# Side-chain recognition between a minibinder and a MarR family regulator

A protein surface that mixes charged, polar and hydrocarbon groups poses a problem of compensation: a binder must displace water and repay each group with a suitable partner. The largely helical site considered here, on a MarR family transcriptional regulator from Paracoccus, was such a surface.

Target sequence: MPTHSQSLFEVFLTLSRIMRGLFDNRAQDMGLTYARARLLVTIARQEGATQTELANLLQIETPTLKRQLDALEEMQLAERRPSPGDARKYTIYLTGKARLARLVRFREEIEASVFEGISAEDIETTREVLARMSANAERLGAK

Starting minibinder, 65 residues: MLPPLTEEEAKALGEQGAEEAKELKEKLDSGEDPDDEAHNALYDAQDRQAEGFLRLLAHIPRRNR

Here is the predicted structure of the unmutated complex.
């Protein structure tokens, strides 16, 4: 008999693929590639971040981030503002158009629909279990 | 739901994804990526790497392995 661990990993993979599909669908509705969609939602969570900070969050080089940001700005989804403390740096914000986009509200949609019928207690227990599993795996991988 | 893979196929999927991700990351670091093709391909390669890993874990060997 397969163990419950085998079933759990299959559930992880299945859920991950379904969630990616939902995200891709919302991105395609806006004419965004996955990379640009990821940047847009990252800006939404960290408005006021510098280009360097966003590049670090996405683990890409600043020139790559700049090109993707140029594309979002041309689509009127993001804007650069000079940093108040250093006019040579830009801080990045959503436009009003982007704030109302379905993709930007993806987390809210997931919480309203995908978590429907699941108690807050079960959601929190799931988070705790996954965090403990992550910690155990880190210990197993320690030198 | 998911098509089944053998242990060898899952390992190959993950290794191919990791090799592609490494090459694409180097391409992104060189600074040339019109239309974000390499960055999008990198995300896809990382997904294959993760899928191979998770499939390998889900294909836990039975007795005598």
């Amino acid at each position: 008999m397969p163990t419950h661990s085998q079933s759990l990993f299959e559930v992880f993979l299945t859920l991950s693929r379904i969630m990616r599909g939902l995200f891709d669908n919302r991105a395609q509705d806006m004419g965004l590639t996955y990379a640009r969609a990821r940047l847009l939602v990252t800006i939404a969570r960290q408005e006021g971040a510098t280009q360097t900070e966003l590049a670090n969050l996405l683990q890409i080089e600043t020139p790559t981030l700049k090109r993707q940001l140029d594309a979002l700005e041309e689509m009127q989804l993001a804007e650069r503002r000079p940093s108040p403390g250093d006019a040579r740096k830009y801080t990045i914000y959503l436009t009003g158009k982007a704030r109302l986009a379905r993709l930007v509200r993806f987390r809210e949609e997931i919480e309203a629909s995908v978590f429907e019928g699941i108690s807050a207690e079960d959601i929190e227990t799931t988070r705790e279990v996954l965090a403990r599993m992550s910690a155990n795996a880190e210990r197993l991988g320690a030198k | 739901m998911l098509p089944p893979l053998t242990e060898e196929e899952a390992k190959a999927l993950g290794e191919q994804g990791a090799e592609e991700a490494k090459e694409l990351k180097e391409k992104l670091d060189s600074g040339e990526d019109p239309d974000d093709e390499a960055h999008n391909a990198l995300y896809d390669a990382q997904d294959r790497q993760a899928e191979g890993f998770l499939r390998l874990l889900a294909h836990i060997p039975r007795r005598n392995r």

Each candidate carried one substitution in the binder and was compared with the running best. All structures were computed, and every statement about binding was inferred from them without measurement.

## 1. L42W

Leu42, in the binder's second helix, had no consistent contact with the target. With tryptophan there, the candidate was predicted to bind more tightly and became the running best. The indole lay against target Gln59 and Ile60, probably spanning a gap that leucine could not. The binder's first helix also gained contacts with target Thr64 and Arg67.

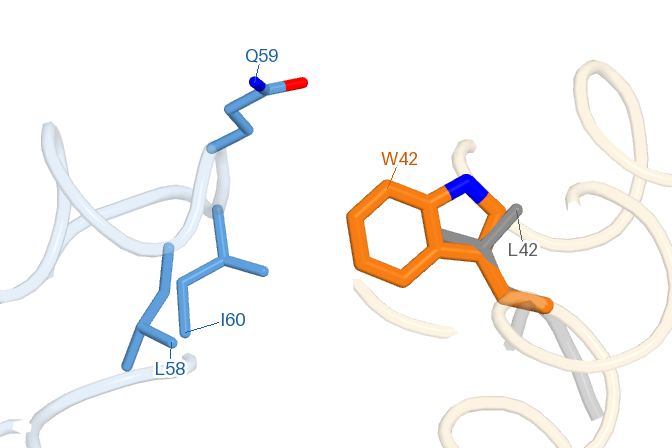
L42W near target Gln59 and Ile60, with the old side chain gray, the new one orange and target residues blue. Throughout, dashed lines are the polar contacts of just the one model drawn; some don't hold up in repeat predictions, and the text doesn't count them.

## 2. D36P

Proline replaced binder Asp36, which hydrogen-bonded to target Thr33 and Gln68 and formed a salt bridge with target Arg36. The substitution was predicted to impair binding severely, and no reliable complex emerged. Loss of the carboxylate's polar network was a likely cause, perhaps compounded by proline's backbone constraints.

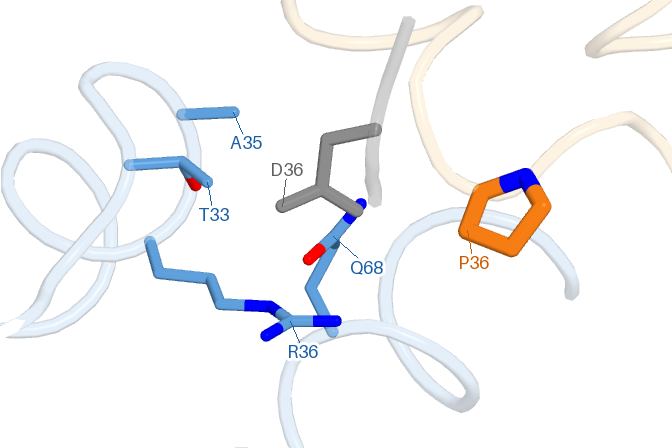
D36P beside target Thr33, Arg36 and Gln68.

## 3. D47Q

Binder Asp47, paired with target Arg20, was changed to glutamine. This was predicted to be harmless but offered no gain and was not kept. Gln47 hydrogen-bonded to the same arginine, suggesting that a neutral polar partner could serve here.

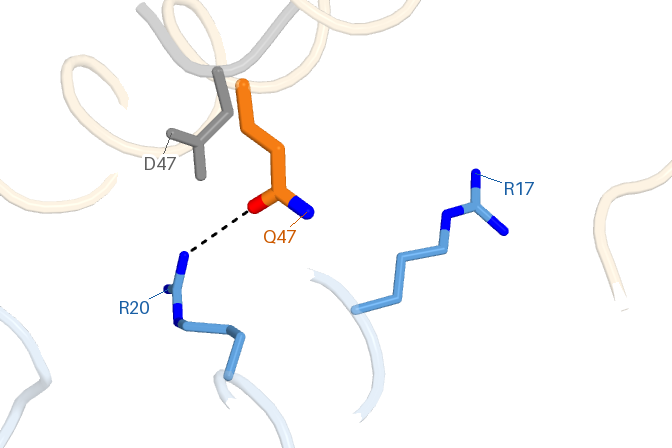
D47Q with target Arg17 and Arg20.

## 4. Y43E

The ring of binder Tyr43 rested against target Tyr34, Ala35 and Arg38. Exchanging it for glutamate was computed to be highly unfavorable. The binder could no longer be placed with confidence, plausibly because a broad packing surface had given way to a charge that was costly to desolvate.

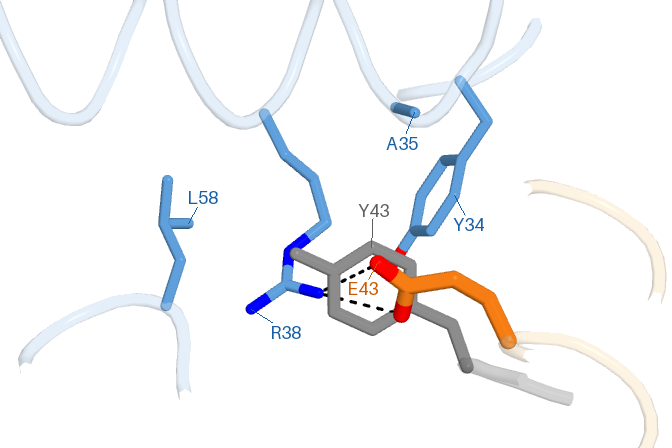
Y43E among target Tyr34, Ala35 and Arg38.

## 5. P61M

Methionine was substituted for Pro61, which sat late in the binder's second helix without a lasting target contact. The candidate was expected to be a stronger binder and was carried forward. Met61 reached target Phe9, while binder Ala58 and Arg62 engaged target Glu10, the latter through a salt bridge. Added hydrophobic contact and a more regular helix may both have contributed.

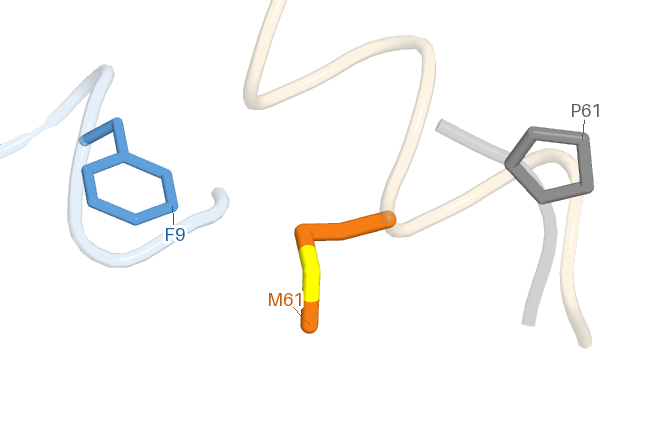
P61M near target Phe9, with the old binder laid onto the new pose.

## 6. A58Q

Binder Ala58, whose small side chain lay against target Glu10, became glutamine. Binding was predicted to be weaker. Gln58 touched target Gln6 and Phe9 and hydrogen-bonded to the Gln6 backbone, but the salt bridge from binder Arg62 to target Glu10 disappeared. The longer side chain apparently disturbed more than it added.

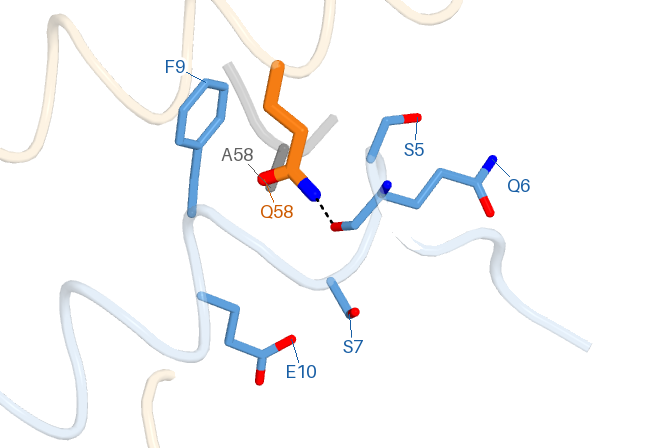
A58Q alongside target Gln6, Phe9 and Glu10.

## 7. Y43D

Aspartate took the place of binder Tyr43 against target Tyr34, Ala35 and Arg38. The substitution was predicted to be very harmful, leaving no dependable binding geometry. As with glutamate, the nearby arginine seemed unable to compensate an acid for the lost ring.

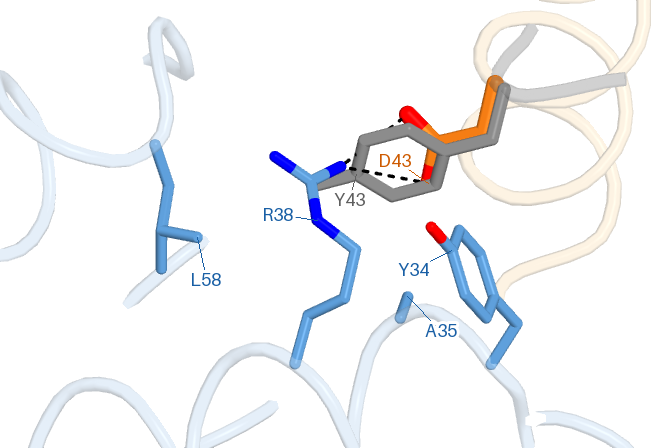
Y43D with target Tyr34, Ala35 and Arg38.

## 8. N40H

Binder Asn40, which hydrogen-bonded to the backbone of target Tyr34 and Ala35, was replaced by histidine. This candidate was expected to be a far weaker binder, and its placement was uncertain. Backbone groups have little freedom to adjust, so the bulkier imidazole probably could not reproduce the amide's geometry.

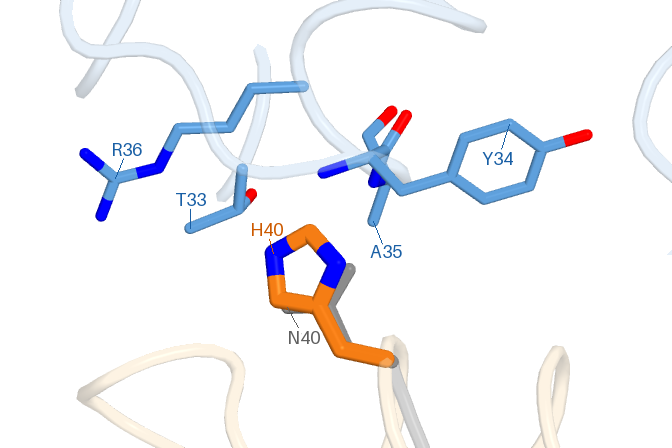
N40H near target Tyr34 and Ala35, with the variant laid onto the earlier pose.

## 9. H39L

Leucine replaced binder His39, which touched target Ala35, Ile60 and Gln68 and hydrogen-bonded to the last. The change was computed to be unfavorable. Leu39 still fitted against target Ala35, Thr64 and Gln68, but this packing apparently did not repay the lost hydrogen bond and Ile60 contact.

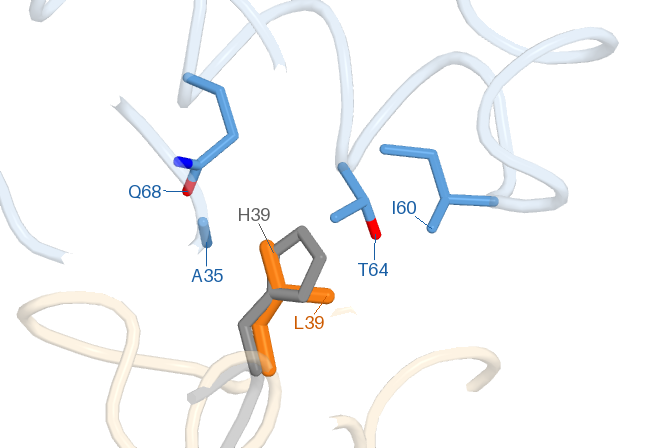
H39L among target Ala35, Ile60, Thr64 and Gln68.

## 10. D36I

Binder Asp36, still linked to target Thr33, Arg36 and Gln68, was changed to isoleucine. The candidate was predicted to bind much more weakly and gave no trustworthy complex. A branched hydrocarbon presumably left those polar groups without a partner.

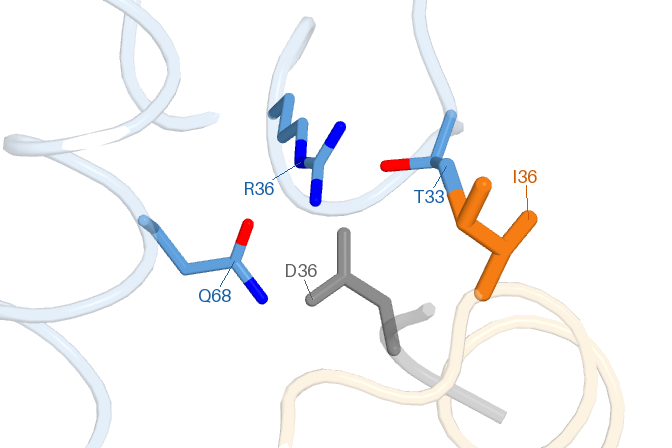
D36I beside target Thr33, Arg36 and Gln68.

## 11. D36K

Lysine was next placed at binder position 36, where aspartate bridged target Thr33, Arg36 and Gln68. It was predicted to impair binding greatly, and no well-defined arrangement was found. Repulsion from Arg36 may have contributed, although the loss common to proline, isoleucine and lysine was the carboxylate.

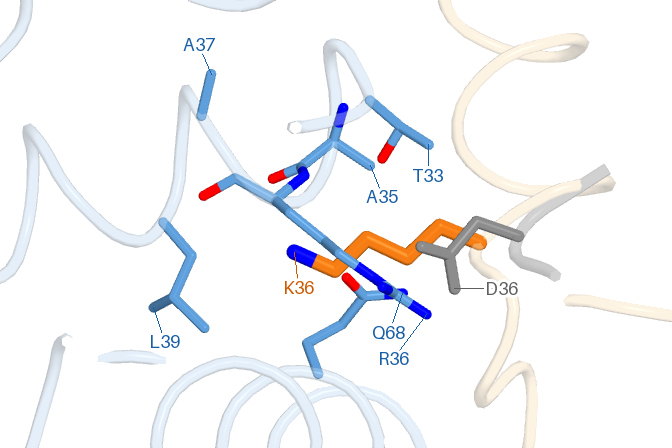
D36K near target Thr33, Arg36 and Gln68, with the variant superimposed on the earlier pose.

## 12. L28E

Leu28, in the binder's first helix, leaned on target Thr64 and hydrogen-bonded to it through its own backbone. Glutamate here was computed to be strongly unfavorable, with no credible bound structure. A carboxylate may have been ill suited to a packing position near target Glu61.

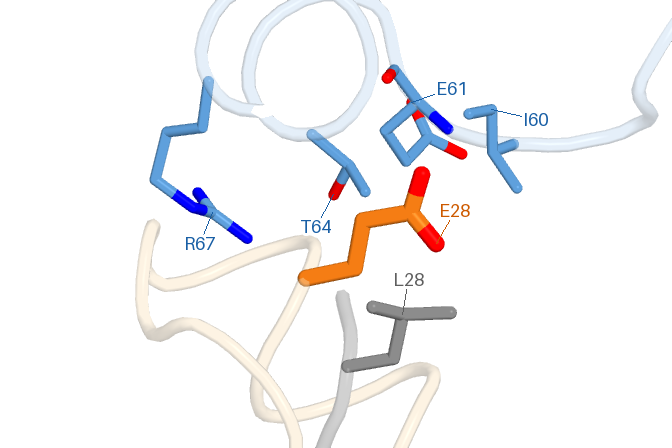
L28E near target Glu61 and Thr64, with the variant laid onto the earlier pose.

## 13. G31Y

Tyrosine replaced Gly31, a binder loop residue whose backbone hydrogen-bonded to target Arg67. The candidate was expected to be a much weaker binder, and its position on the target was unresolved. The loop may have needed glycine's unusual backbone angles or lacked room for a ring.

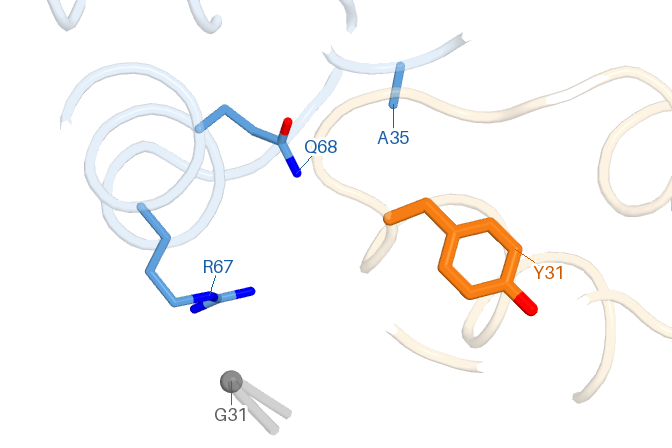
G31Y near target Arg67 and Gln68, with the variant superimposed on the earlier pose.

## 14. P34S

Pro34, in the same binder loop, made no persistent target contact and was changed to serine. The substitution was predicted to improve binding and joined the running best. Ser34 hydrogen-bonded to target Arg67 through both backbone and side chain. Binder Asp36, His39 and Asn40 also gained contacts, suggesting that the adjoining helix had seated more closely.

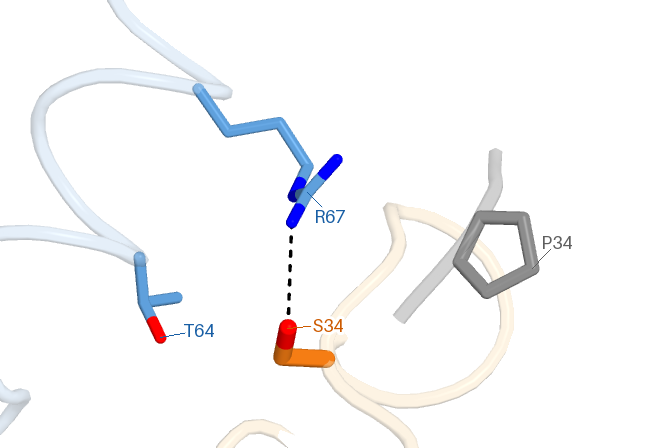
P34S with target Thr64 and Arg67, the old binder being laid onto the new pose.

## 15. Y43I

Binder Tyr43, in contact with target Tyr34, Ala35 and Arg38, became isoleucine. The candidate was predicted to bind more weakly. Ile43 retained the first two contacts but not Arg38. The penalty was smaller than for either acid, consistent with a hydrocarbon supplying part of the ring's packing.

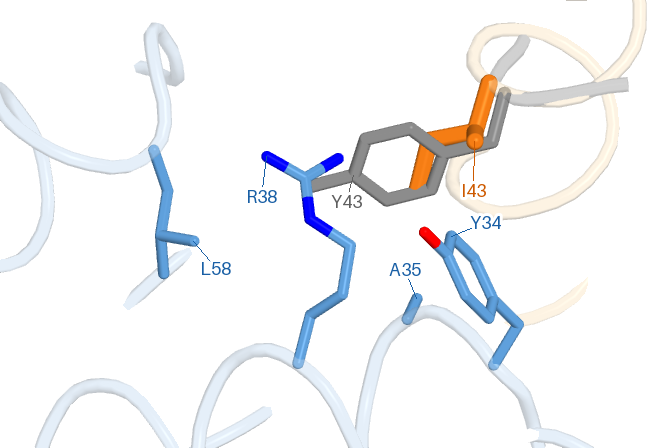
Y43I among target Tyr34, Ala35 and Arg38.

## 16. W42K

Lysine was substituted for binder Trp42, which lay against target Ile60. This was predicted to be highly harmful, and no convincing complex formed. A flexible, charged chain was probably a poor replacement for an indole over a hydrophobic residue.

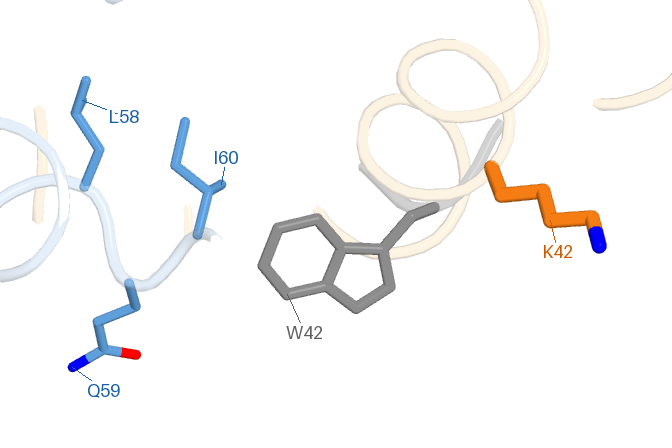
W42K beside target Leu58, Gln59 and Ile60.

## 17. L57M

Binder Leu57, which touched target Phe9, was exchanged for methionine. Predicted binding was essentially unchanged, and the running best kept leucine. Met57 met the same ring, suggesting that either nonpolar side chain sufficed.

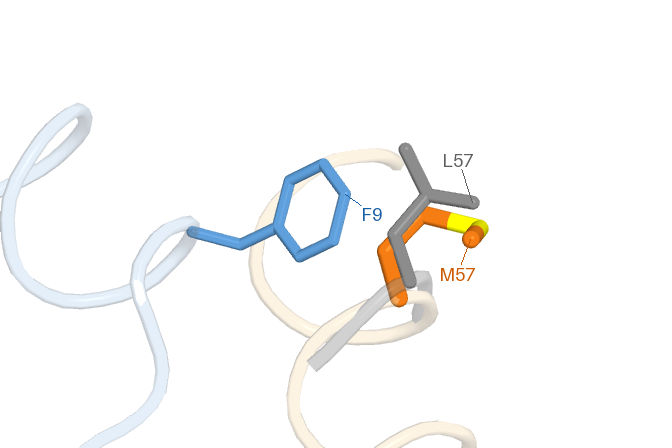
L57M next to target Phe9.

## 18. L57K

The same binder leucine, adjoining target Phe9, was then changed to lysine. The substitution was computed to be very unfavorable. Lys57 only grazed the ring, and binder Ala58 and Arg62 lost their hold on target Glu10. Set beside methionine, this result pointed to a need for hydrophobic character.

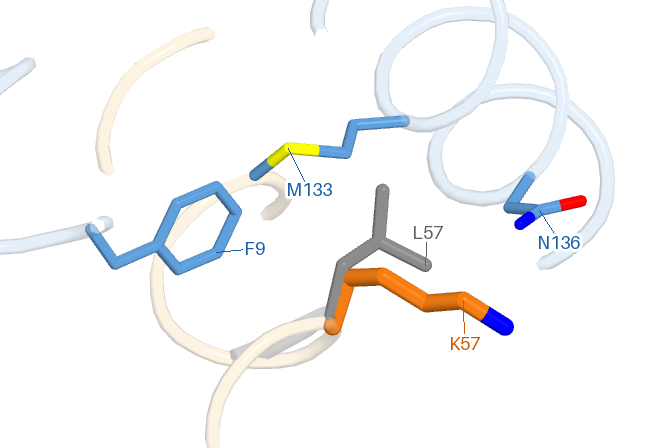
L57K near target Phe9, Met133 and Asn136, with the old binder laid onto the new pose.

## 19. L28I

Binder Leu28, resting on target Thr64, was replaced by isoleucine. The candidate was predicted to bind far more weakly. Ile28 still touched Thr64, while target Arg67 traded its bonds with binder Ser34 for others with binder Asp33 and Asp36. Branching near the backbone may have shifted the loop, but the contacts did not explain so large a penalty.

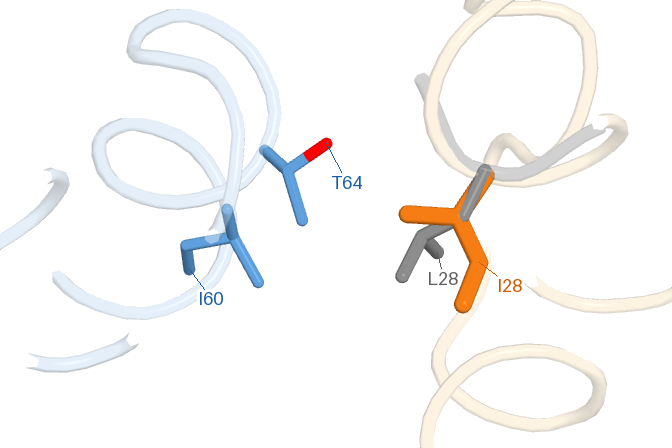
L28I with target Ile60 and Thr64.

## The resulting design and the site's preferences

Candidate 14, combining L42W, P61M and P34S, was the best overall and was predicted to bind far more tightly than the start, with a confidently modelled interface.

Final sequence: MLPPLTEEEAKALGEQGAEEAKELKEKLDSGEDSDDEAHNAWYDAQDRQAEGFLRLLAHIMRRNR

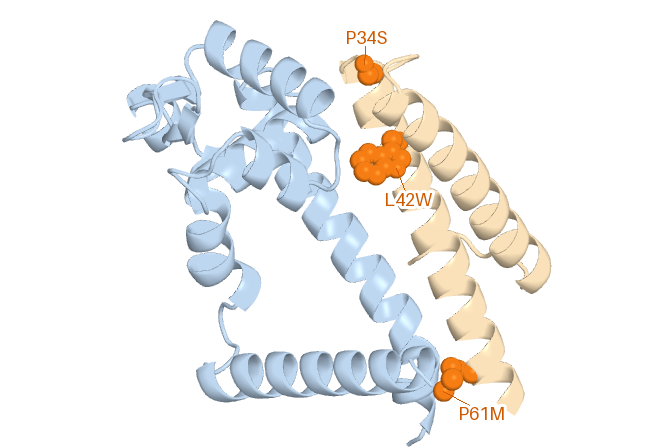
The final complex, with the target pale blue, the binder pale orange and the side chains from P34S, L42W and P61M as orange spheres.

The predictions favored a precise polar core on the binder: aspartate at 36 for target Thr33, Arg36 and Gln68, histidine at 39 for target Gln68, and asparagine at 40 for the backbone of target Tyr34 and Ala35. In the binder loop, glycine at 31 and serine at 34 suited the region around target Arg67. Position 47, facing target Arg20, accepted either aspartate or glutamine.

Around that core, the predictions favored large aromatics, with binder Trp42 on target Ile60 and binder Tyr43 across target Tyr34, Ala35 and Arg38. Target Phe9 was best served by nonpolar partners, leucine or methionine at binder position 57 and methionine at 61, while target Thor64 was best met by leucine at 28. The binder changes to avoid, by these predictions, were charge at packing positions 28, 42, 43 and 57, added bulk at 31, 40 and 58, isoleucine at 28, and loss of the hydrogen-bonding groups at 36 and 39.